# A minibinder for a helical surface on an ArsR-type protein

The site poses a problem of mixed chemistry: a long, helical stretch of leucine, isoleucine and phenylalanine, bordered by charged side chains. A binder has to cover the nonpolar surface while leaving those charges paired or in water. The target is an HTH arsR-type domain-containing protein from Nitrososphaerota, possibly a single domain of it.

Target sequence: MINNNADDNGKALEALFEPQNAEILANLEDGPKTSSELVEILGIKEEKLDEQISYLKEMEFVIKTDKDGSVYYSVDKDKLSKVLENDDNFKNIDNGLAKLDSFLN

Starting binder, 87 residues in three helices: SPSPYIQALMEVADLLERIRDTLKKNLKRVKNKMLKKRIRDVIATIEDLMERVQKVIEAGEDHPEEVPKLEEIIEIFKKILAALKKQ

Modelled complex:
Amino acid sequence: MINNNADDNGKALEALFEPQNAEILANLEDGPKTSSELVEILGIKEEKLDEQISYLKEMEFVIKTDKDGSVYYSVDKDKLSKVLENDDNFKNIDNGLAKLDSFLN
Amino acid sequence: SPSPYIQALMEVADLLERIRDTLKKNLKRVKNKMLKKRIRDVIATIEDLMERVQKVIEAGEDHPEEVPKLEEIIEIFKKILAALKKQ
């Protein structure tokens, strides 16, 4: 097994709709934040933060970086963009609209 | 009654409107900014196409040889609408 992109994209989109994951990604939208900042913002314990983030890290939406003794989390915007571009529903919509656009041209 | 060509265009316009309205409903419950932008961009494209389809309908020409292509587009849009309603 090597090609998981289609299955990963469907699973990845569901992760983006999950409220807990969406909240984490929303708080990282402006840029990287420390583990301490996210714990404070989300109002949860650090071990709980790691649990909620582990799936996002597995999907590569979130990157964990260790800098100057502090742990930072950031969003991989290129990965998010690829998931949204490659989602089967959006691809089907885009293809249908393009076909109509070509017909009308 | 309108020609099959105009009837097909009218069905395309109806399906576009229904897809747009479903996307607007879904947009209200979306939290992710990138997903919101993706949906808004699709809506904008749909609204442009709705206007262009309406202009072709209003022109009133008849192109019965194009009906099979429109029927193909109609089937694609029906599948899109069904998928969106499951969300």
């Amino acid at each position: 097994m090597i090609n998981n992109n289609a299955d990963d994209n469907g699973k990845a989109l569901e992760a983006l709709f999950e409220p807990q994951n969406a909240e984490i990604l929303a708080n990282l939208e402006d840029g990287p934040k420390t583990s301490s900042e996210l714990v404070e913002i989300l109002g949860i314990k650090e071990e709980k933060l790691d649990e909620q983030i582990s799936y996002l890290k597995e999907m590569e939406f979130v990157i964990k970086t260790d800098k100057d003794g502090s742990v930072y989390y950031s969003v991989d915007k290129d990965k998010l963009s690829k998931v949204l571009e490659n989602d089967d529903n959006f691809k089907n919509i885009d293809n249908g609209l393009a076909k109509l656009d070509s017909f009308l041209n | 009654s309108p020609s099959p060509y105009i009837q097909a265009l009218m069905e395309v316009a109806d399906l576009l409107e229904r897809i747009r309205d479903t996307l607007k409903k879904n947009l209200k419950r979306v939290k992710n900014k990138m997903l919101k932008k993706r949906i808004r961009d699709v809506i904008a494209t749909i609204e442009d196409l709705m206007e262009r389809v309406q202009k072709v309908i209003e022109a009133g020409e008849d192109h019965p040889e194009e009906v099979p292509k429109l029927e193909e587009i109609i089937e694609i849009f029906k599948k899109i609408l069904a998928a969106l309603k499951k969300q």

All structures and binding changes here are computed predictions, with nothing measured at the bench. Each round makes substitutions in the baseline, the best binder so far, and they carry forward only if the variant outperforms it.

## Round 1: R38N, E66F

R38N with E66F performs about level with the baseline in silico. On binder helix 2, Arg38 hydrogen-bonds to the target's Leu84 backbone, lies against its Phe90 and pairs with its Asp94, whereas the shorter Asn38 only rests against that leucine. On helix 3, Phe66 meets target Phe103 as Glu66 does. The contacts do not explain why the losses cost so little.

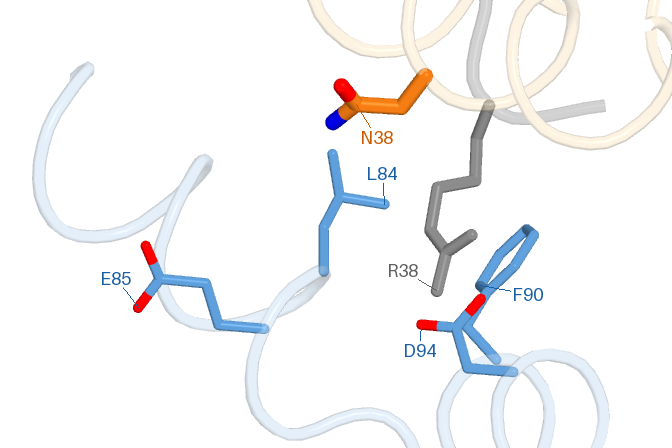
R38N beside target Leu84, Phe90 and Asp94, with the old side chain gray, the new one orange and the target blue. These views use one predicted model apiece and draw its polar contacts as dashes; the discussion ignores those that don't recur across predictions.

## Round 2: N32S, E72W, I76L

N32S, E72W and I76L leave predicted binding essentially unchanged. Ser32, in the binder's loop between helices 1 and 2, gains a hydrogen bond to target Glu29. On helix 3, Trp72 reaches target Lys99, which Leu76 also touches, as Ile76 does. Contacts lost by binder Lys33 and Val42 may offset the gains.

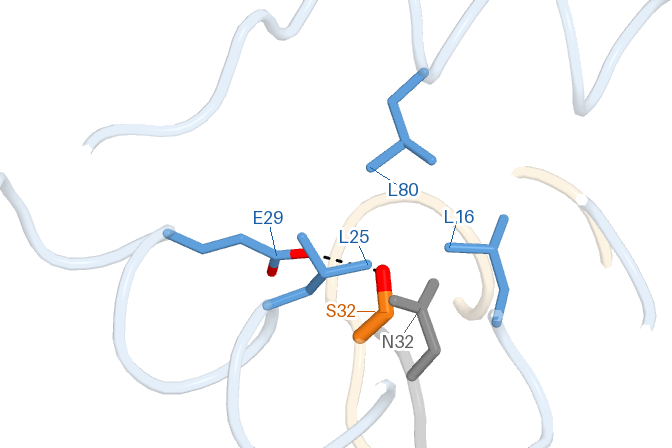
N32S near target Leu25, Glu29 and Leu80.

## Round 3: N32V, Q87L

The N32V, Q87L variant underperforms badly in silico. In the baseline, binder Asn32 only grazes target Leu25, and the C-terminal Gln87 grazes target Asn89. The variant cannot be placed reliably on the target, and such faint original contacts do not explain the drop.

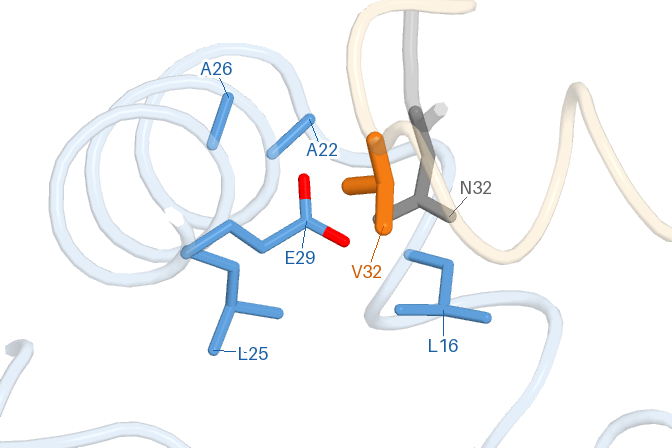
N32V near target Ala22, Leu25 and Glu29.

## Round 4: R38K, E66V

With R38K and E66V, the design roughly ties the baseline. Binder Lys38 keeps the salt bridge to target Asp94 and the contact with target Phe90, but loses arginine's backbone hydrogen bond. Val66 still meets target Phe103. Another long, positive side chain seems an adequate stand-in at position 38.

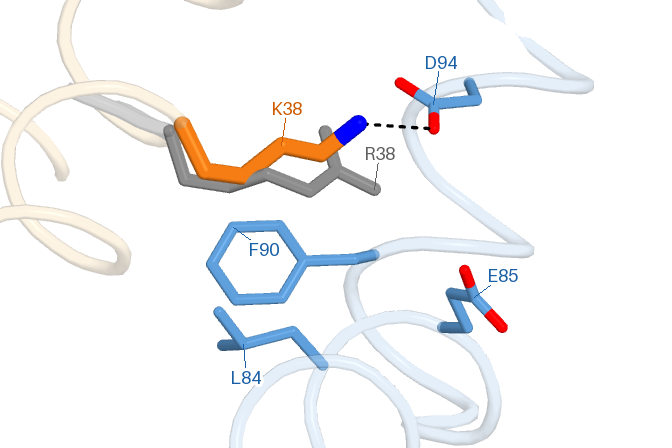
R38K beside target Leu84, Phe90 and Asp94.

## Round 5: V30A, K69E

V30A with K69E outperforms the baseline in silico, and both carry forward. In the binder's loop, the smaller Ala30 gives up most of valine's contact with target Phe17. On helix 3, Glu69 lies against target Phe103 as lysine does. Removing a positive charge near target Lys99 may help, although neither substitution is tested alone.

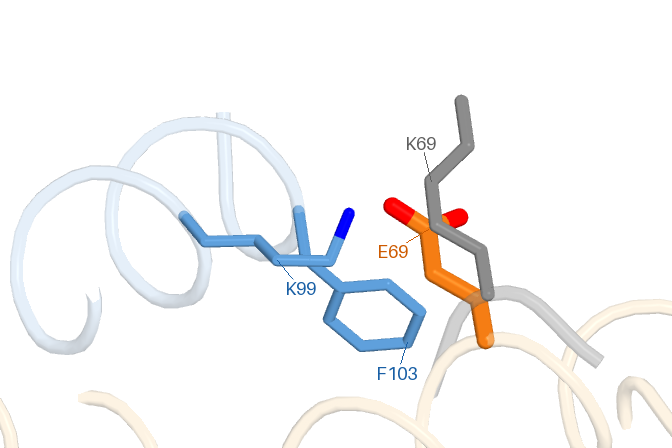
K69E beside target Lys99 and Phe103.

## Round 6: E66K, A83G

E66K and A83G, both on helix 3, make no clear difference in silico. Binder Lys66 stays against target Phe103, and Gly83, like alanine, only brushes target Asn89. Binder Lys31 loses a salt bridge to target Glu23. Position 66 appears tolerant, perhaps because its contact needs only side-chain carbons.

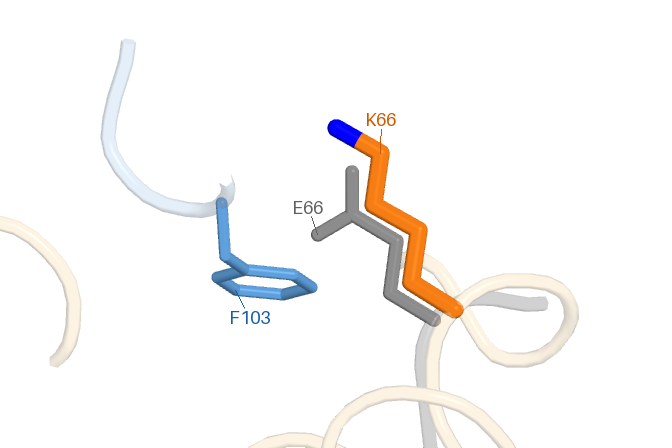
E66K beside target Phe103.

## Round 7: N26E, Q87A

Together, N26E and Q87A underperform in silico. On binder helix 1, Asn26 rests against target Phe17, which Glu26 hardly reaches. Ala87 loses glutamine's faint contacts with target Leu13 and Phe17. A carboxylate may suit this nonpolar patch poorly, but either substitution could be responsible.

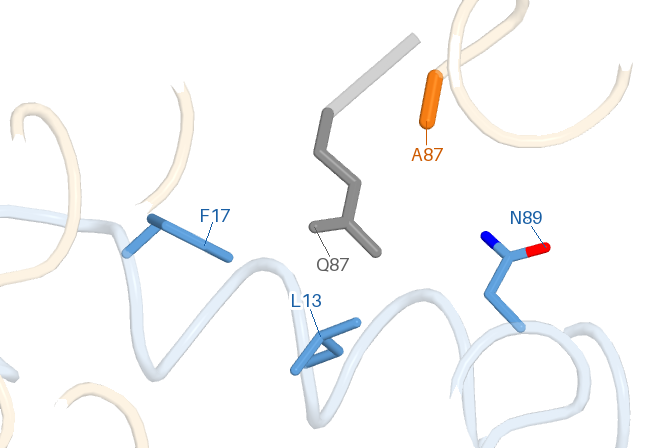
Q87A near target Leu13, Phe17 and Asn89.

## Round 8: V12R, R52M

V12R with R52M underperforms by a wide margin and yields no dependable model of the complex. In the baseline, Val12 on helix 1 sits against target Leu100, while Arg52 on helix 2 pairs with target Asp101 and touches target Leu104. The substitutions plausibly bury a charge and remove a salt bridge at once.

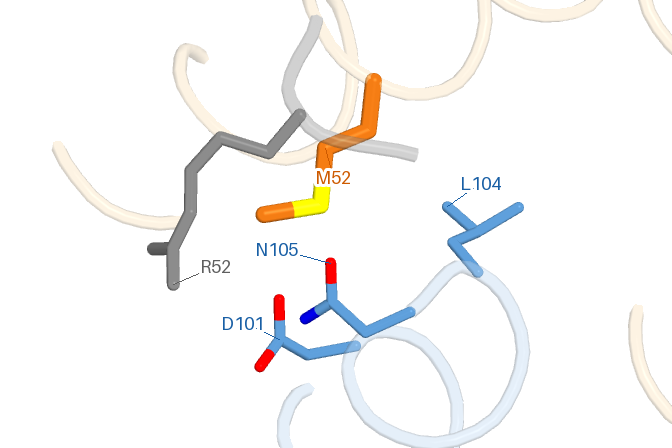
R52M near target Asp101, Leu104 and Asn105.

## Round 9: M34Q, E69L, Q87L

The combination of M34Q, E69L and Q87L outperforms in silico and becomes the baseline. Binder Leu87 settles against target Leu13, Glu14 and Phe17, a patch that glutamine only skims. Leu69 offers target Phe103 a nonpolar partner. Gln34 on helix 2 keeps target Leu80 but leaves target Ser81.

Binder Asn32 also reaches target Leu80, though it and Lys33 lose hydrogen bonds to target Glu29. Better nonpolar coverage is a plausible cause, with no single substitution isolated.

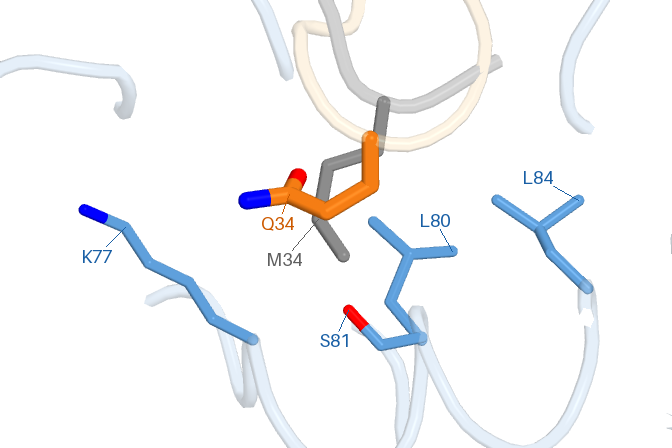
M34Q beside target Lys77, Leu80 and Ser81.

## Round 10: Y5P, L69S

Y5P with L69S underperforms heavily in silico. The binder shifts on the target, Ser69 loses leucine's contact with target Phe103, and Pro5 loses tyrosine's light touch on the same ring. Proline may disturb helix 1, and serine may be too small and polar to cover the ring.

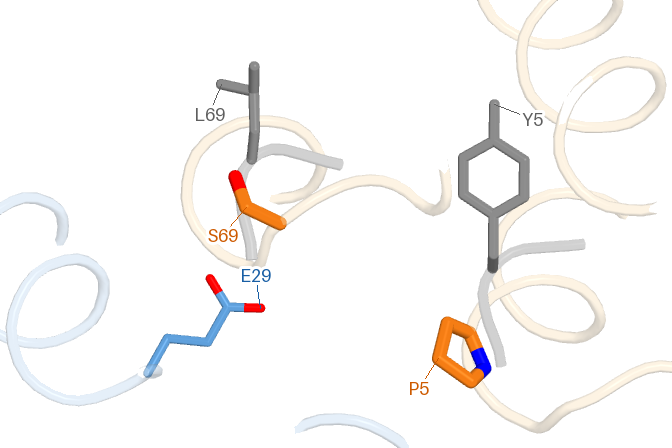
L69S and Y5P with target Glu29, the old binder overlaid on the new pose.

## Round 11: K33R, L69V

The K33R, L69V variant is on a par with the baseline. Early in binder helix 2, Arg33 adds a backbone hydrogen bond to target Glu29 and salt bridges to target Glu29 and Asp30, but approaches the target's positive Lys77. Val69 retains target Phe103. Repulsion, along with contacts lost by binder Asn32 and Leu87, may cancel the new pairing.

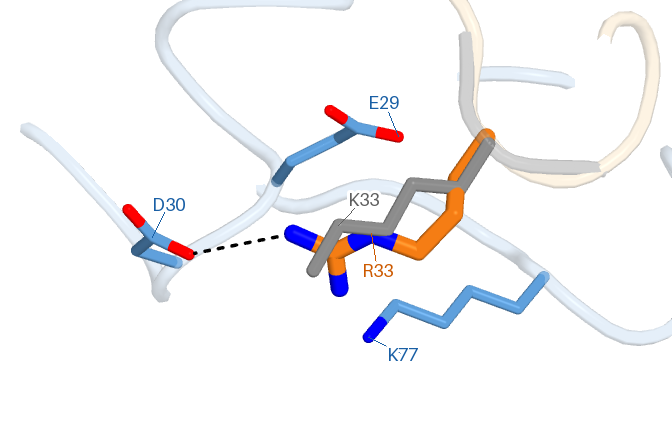
K33R among target Glu29, Asp30 and Lys77.

## Round 12: L9R, L35Y, L49Q

L9R, L35Y and L49Q together underperform severely, leaving the binder's placement uncertain. On baseline helix 2, Leu35 nestles among target Phe17, Leu84 and Phe90, and Leu49 lies over target Leu97, Leu100 and Asp101. Leu9 on helix 1 just reaches target Phe103. Extra polarity or bulk probably fits these largely nonpolar surroundings poorly.

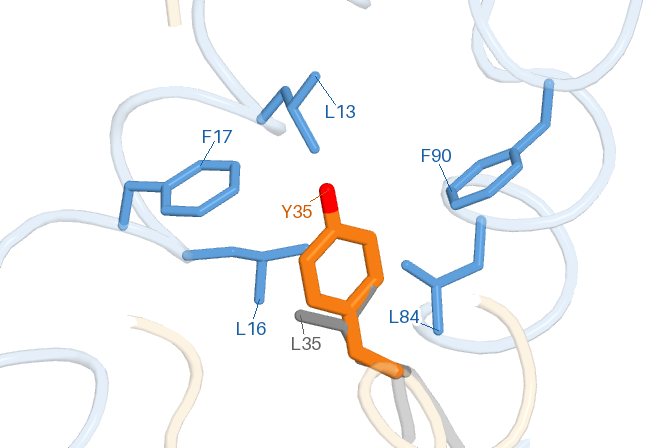
L35Y among target Phe17, Leu84 and Phe90.

## Round 13: L70R, K86Y

With L70R and K86Y, the design greatly underperforms in silico and has no trustworthy bound arrangement. On baseline helix 3, Leu70 rests on target Phe103, while Lys86 makes no lasting contact. The new charge at position 70 is thus the likelier cause, though unproven.

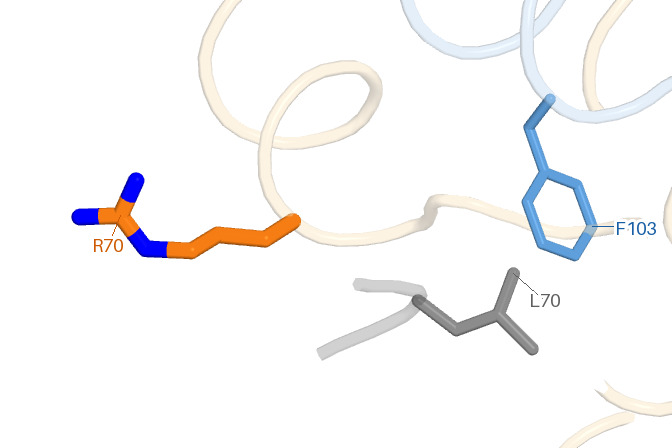
L70R beside target Phe103, the variant overlaid on the earlier design's pose.

## Round 14: A30M, V53Y

A30M with V53Y underperforms in silico. The binder's loop residue Met30 now reaches target Leu16 and Phe17. On helix 2, Tyr53 keeps valine's contacts with target Leu100 and Leu104, hydrogen-bonds to the former's backbone and adds target Phe103. However, binder Ile73 leaves that ring and Arg38 loses its hydrogen bond to the target's Leu84 backbone, so the larger residues may displace existing packing.

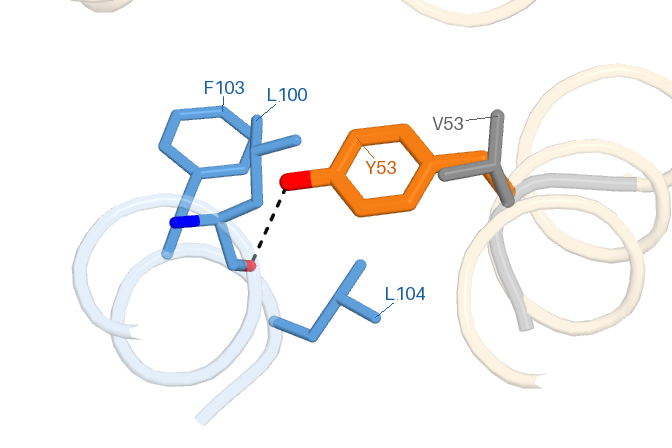
V53Y beside target Leu100, Phe103 and Leu104.

## Round 15: L16I, R38Q, L87R

The L16I, R38Q, L87R variant underperforms sharply in silico. Ile16 on helix 1 preserves the contact with target Leu100. Gln38 keeps target Phe90 but loses arginine's salt bridge and hydrogen bonds, and Arg87 largely abandons the patch around target Leu13 and Phe17. Since round 1 tolerates a neutral residue at 38, the charge at 87 may matter more.

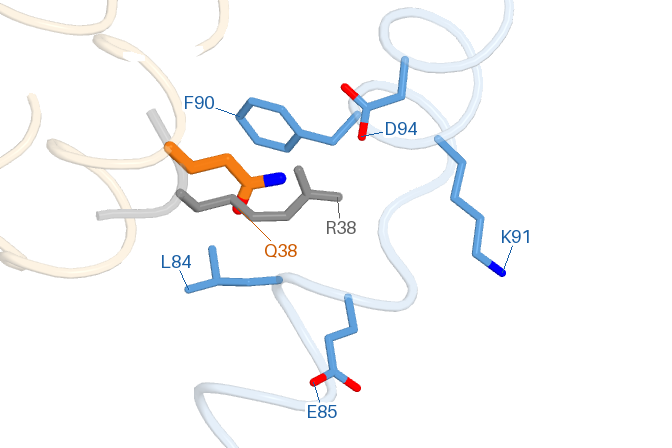
R38Q near target Leu84, Glu85, Phe90 and Asp94.

## Round 16: N32V, L87F

N32V with L87F outperforms in silico, and both join the baseline. Binder Phe87 keeps target Leu13, Glu14 and Phe17 and extends to target Asn89. Position 32 trades target Leu80 for target Leu25. Next to it, the backbones of binder Lys33 and Gln34 hydrogen-bond to target Glu29, and Lys33 pairs with target Asp30.

The broader ring, a reseated loop or both may help. N32V also appears in round 3, so its effect may depend on the surrounding sequence.

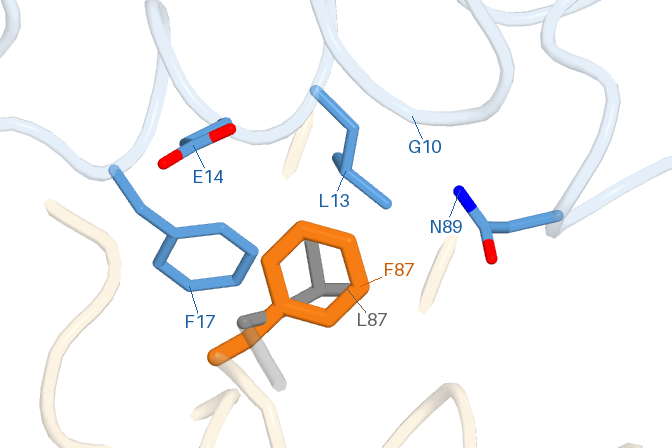
L87F among target Leu13, Glu14, Phe17 and Asn89.

## Round 17: L35K, L70N

L35K with L70N falls far below the baseline in silico. Binder Lys35 still touches target Phe17 and Leu84 but loses target Phe90, and Asn70 scarcely reaches target Phe103. Binder Asn26, Val32 and Lys33 also lose contacts. Both substitutions put polar groups against nonpolar surface, probably shedding water without compensation.

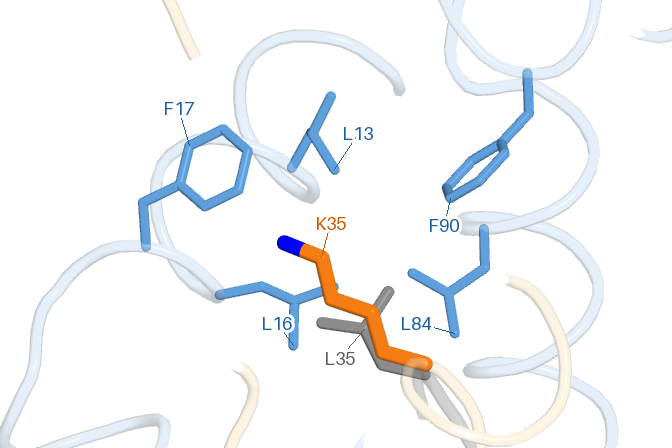
L35K among target Phe17, Leu84 and Phe90.

## Round 18: L35F, V53A

L35F and V53A underperform by a large margin, and no convincing complex emerges. Phenylalanine may crowd the space that binder Leu35 fills among target Phe17, Leu84 and Phe90. Alanine may be too short to reach target Leu100 and Leu104 as Val53 does. Staying nonpolar is apparently not enough.

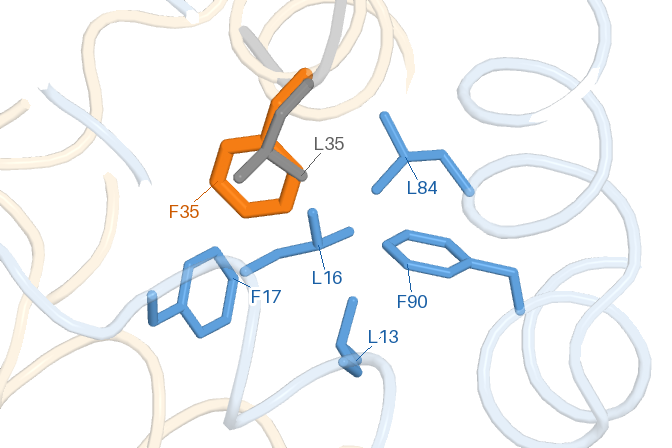
L35F among target Phe17, Leu84 and Phe90.

## The resulting design

The best design is that of round 16, which far outperforms the start in silico and has a confidently predicted interface. It differs from the start by V30A, N32V, M34Q, K69L and Q87F.

Final sequence: SPSPYIQALMEVADLLERIRDTLKKNLKRAKVKQLKKRIRDVIATIEDLMERVQKVIEAGEDHPEEVPLLEEIIEIFKKILAALKKF

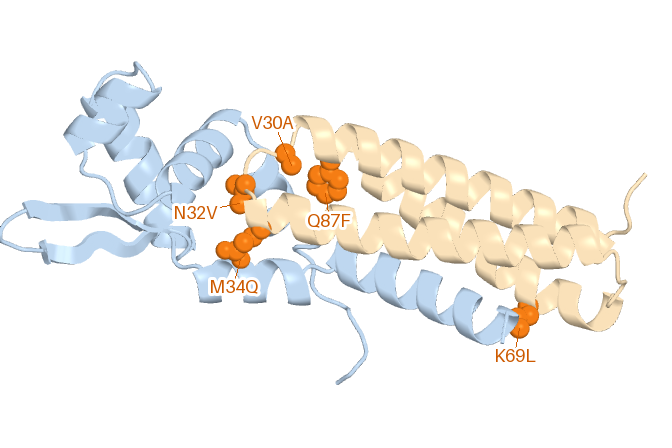
The final complex, with the target pale blue, the binder pale orange and side chains that differ from the start as orange spheres.

## What this target wants

The predictions favor a continuous nonpolar face built mainly from binder helices 2 and 3. At one end, Leu35 fits among target Phe17, Leu84 and Phe90, while a large hydrophobic residue at 87 covers target Leu13 and Phe17. Binder Ile46, Leu49, Val53 and Phe77, backed by Val12 and Leu16, follow the ridge of target Leu97, Leu100 and Leu104. Leucines at binder 69 and 70 meet target Phe103.

Around that face, the best model pairs binder Lys33, Arg38 and Arg52 with target Asp30, Asp94 and Asp101, respectively. Binder position 66 accepts varied side chains, and extra salt bridges at the rim do not guarantee stronger predicted binding.

Because substitutions come in groups, individual assignments remain inferences. The predictions disfavor variants that put charged or polar residues at binder 12, 35, 49 or 70, arginine at 87 or proline in helix 1, as well as those that markedly change side-chain size at 35 or 53.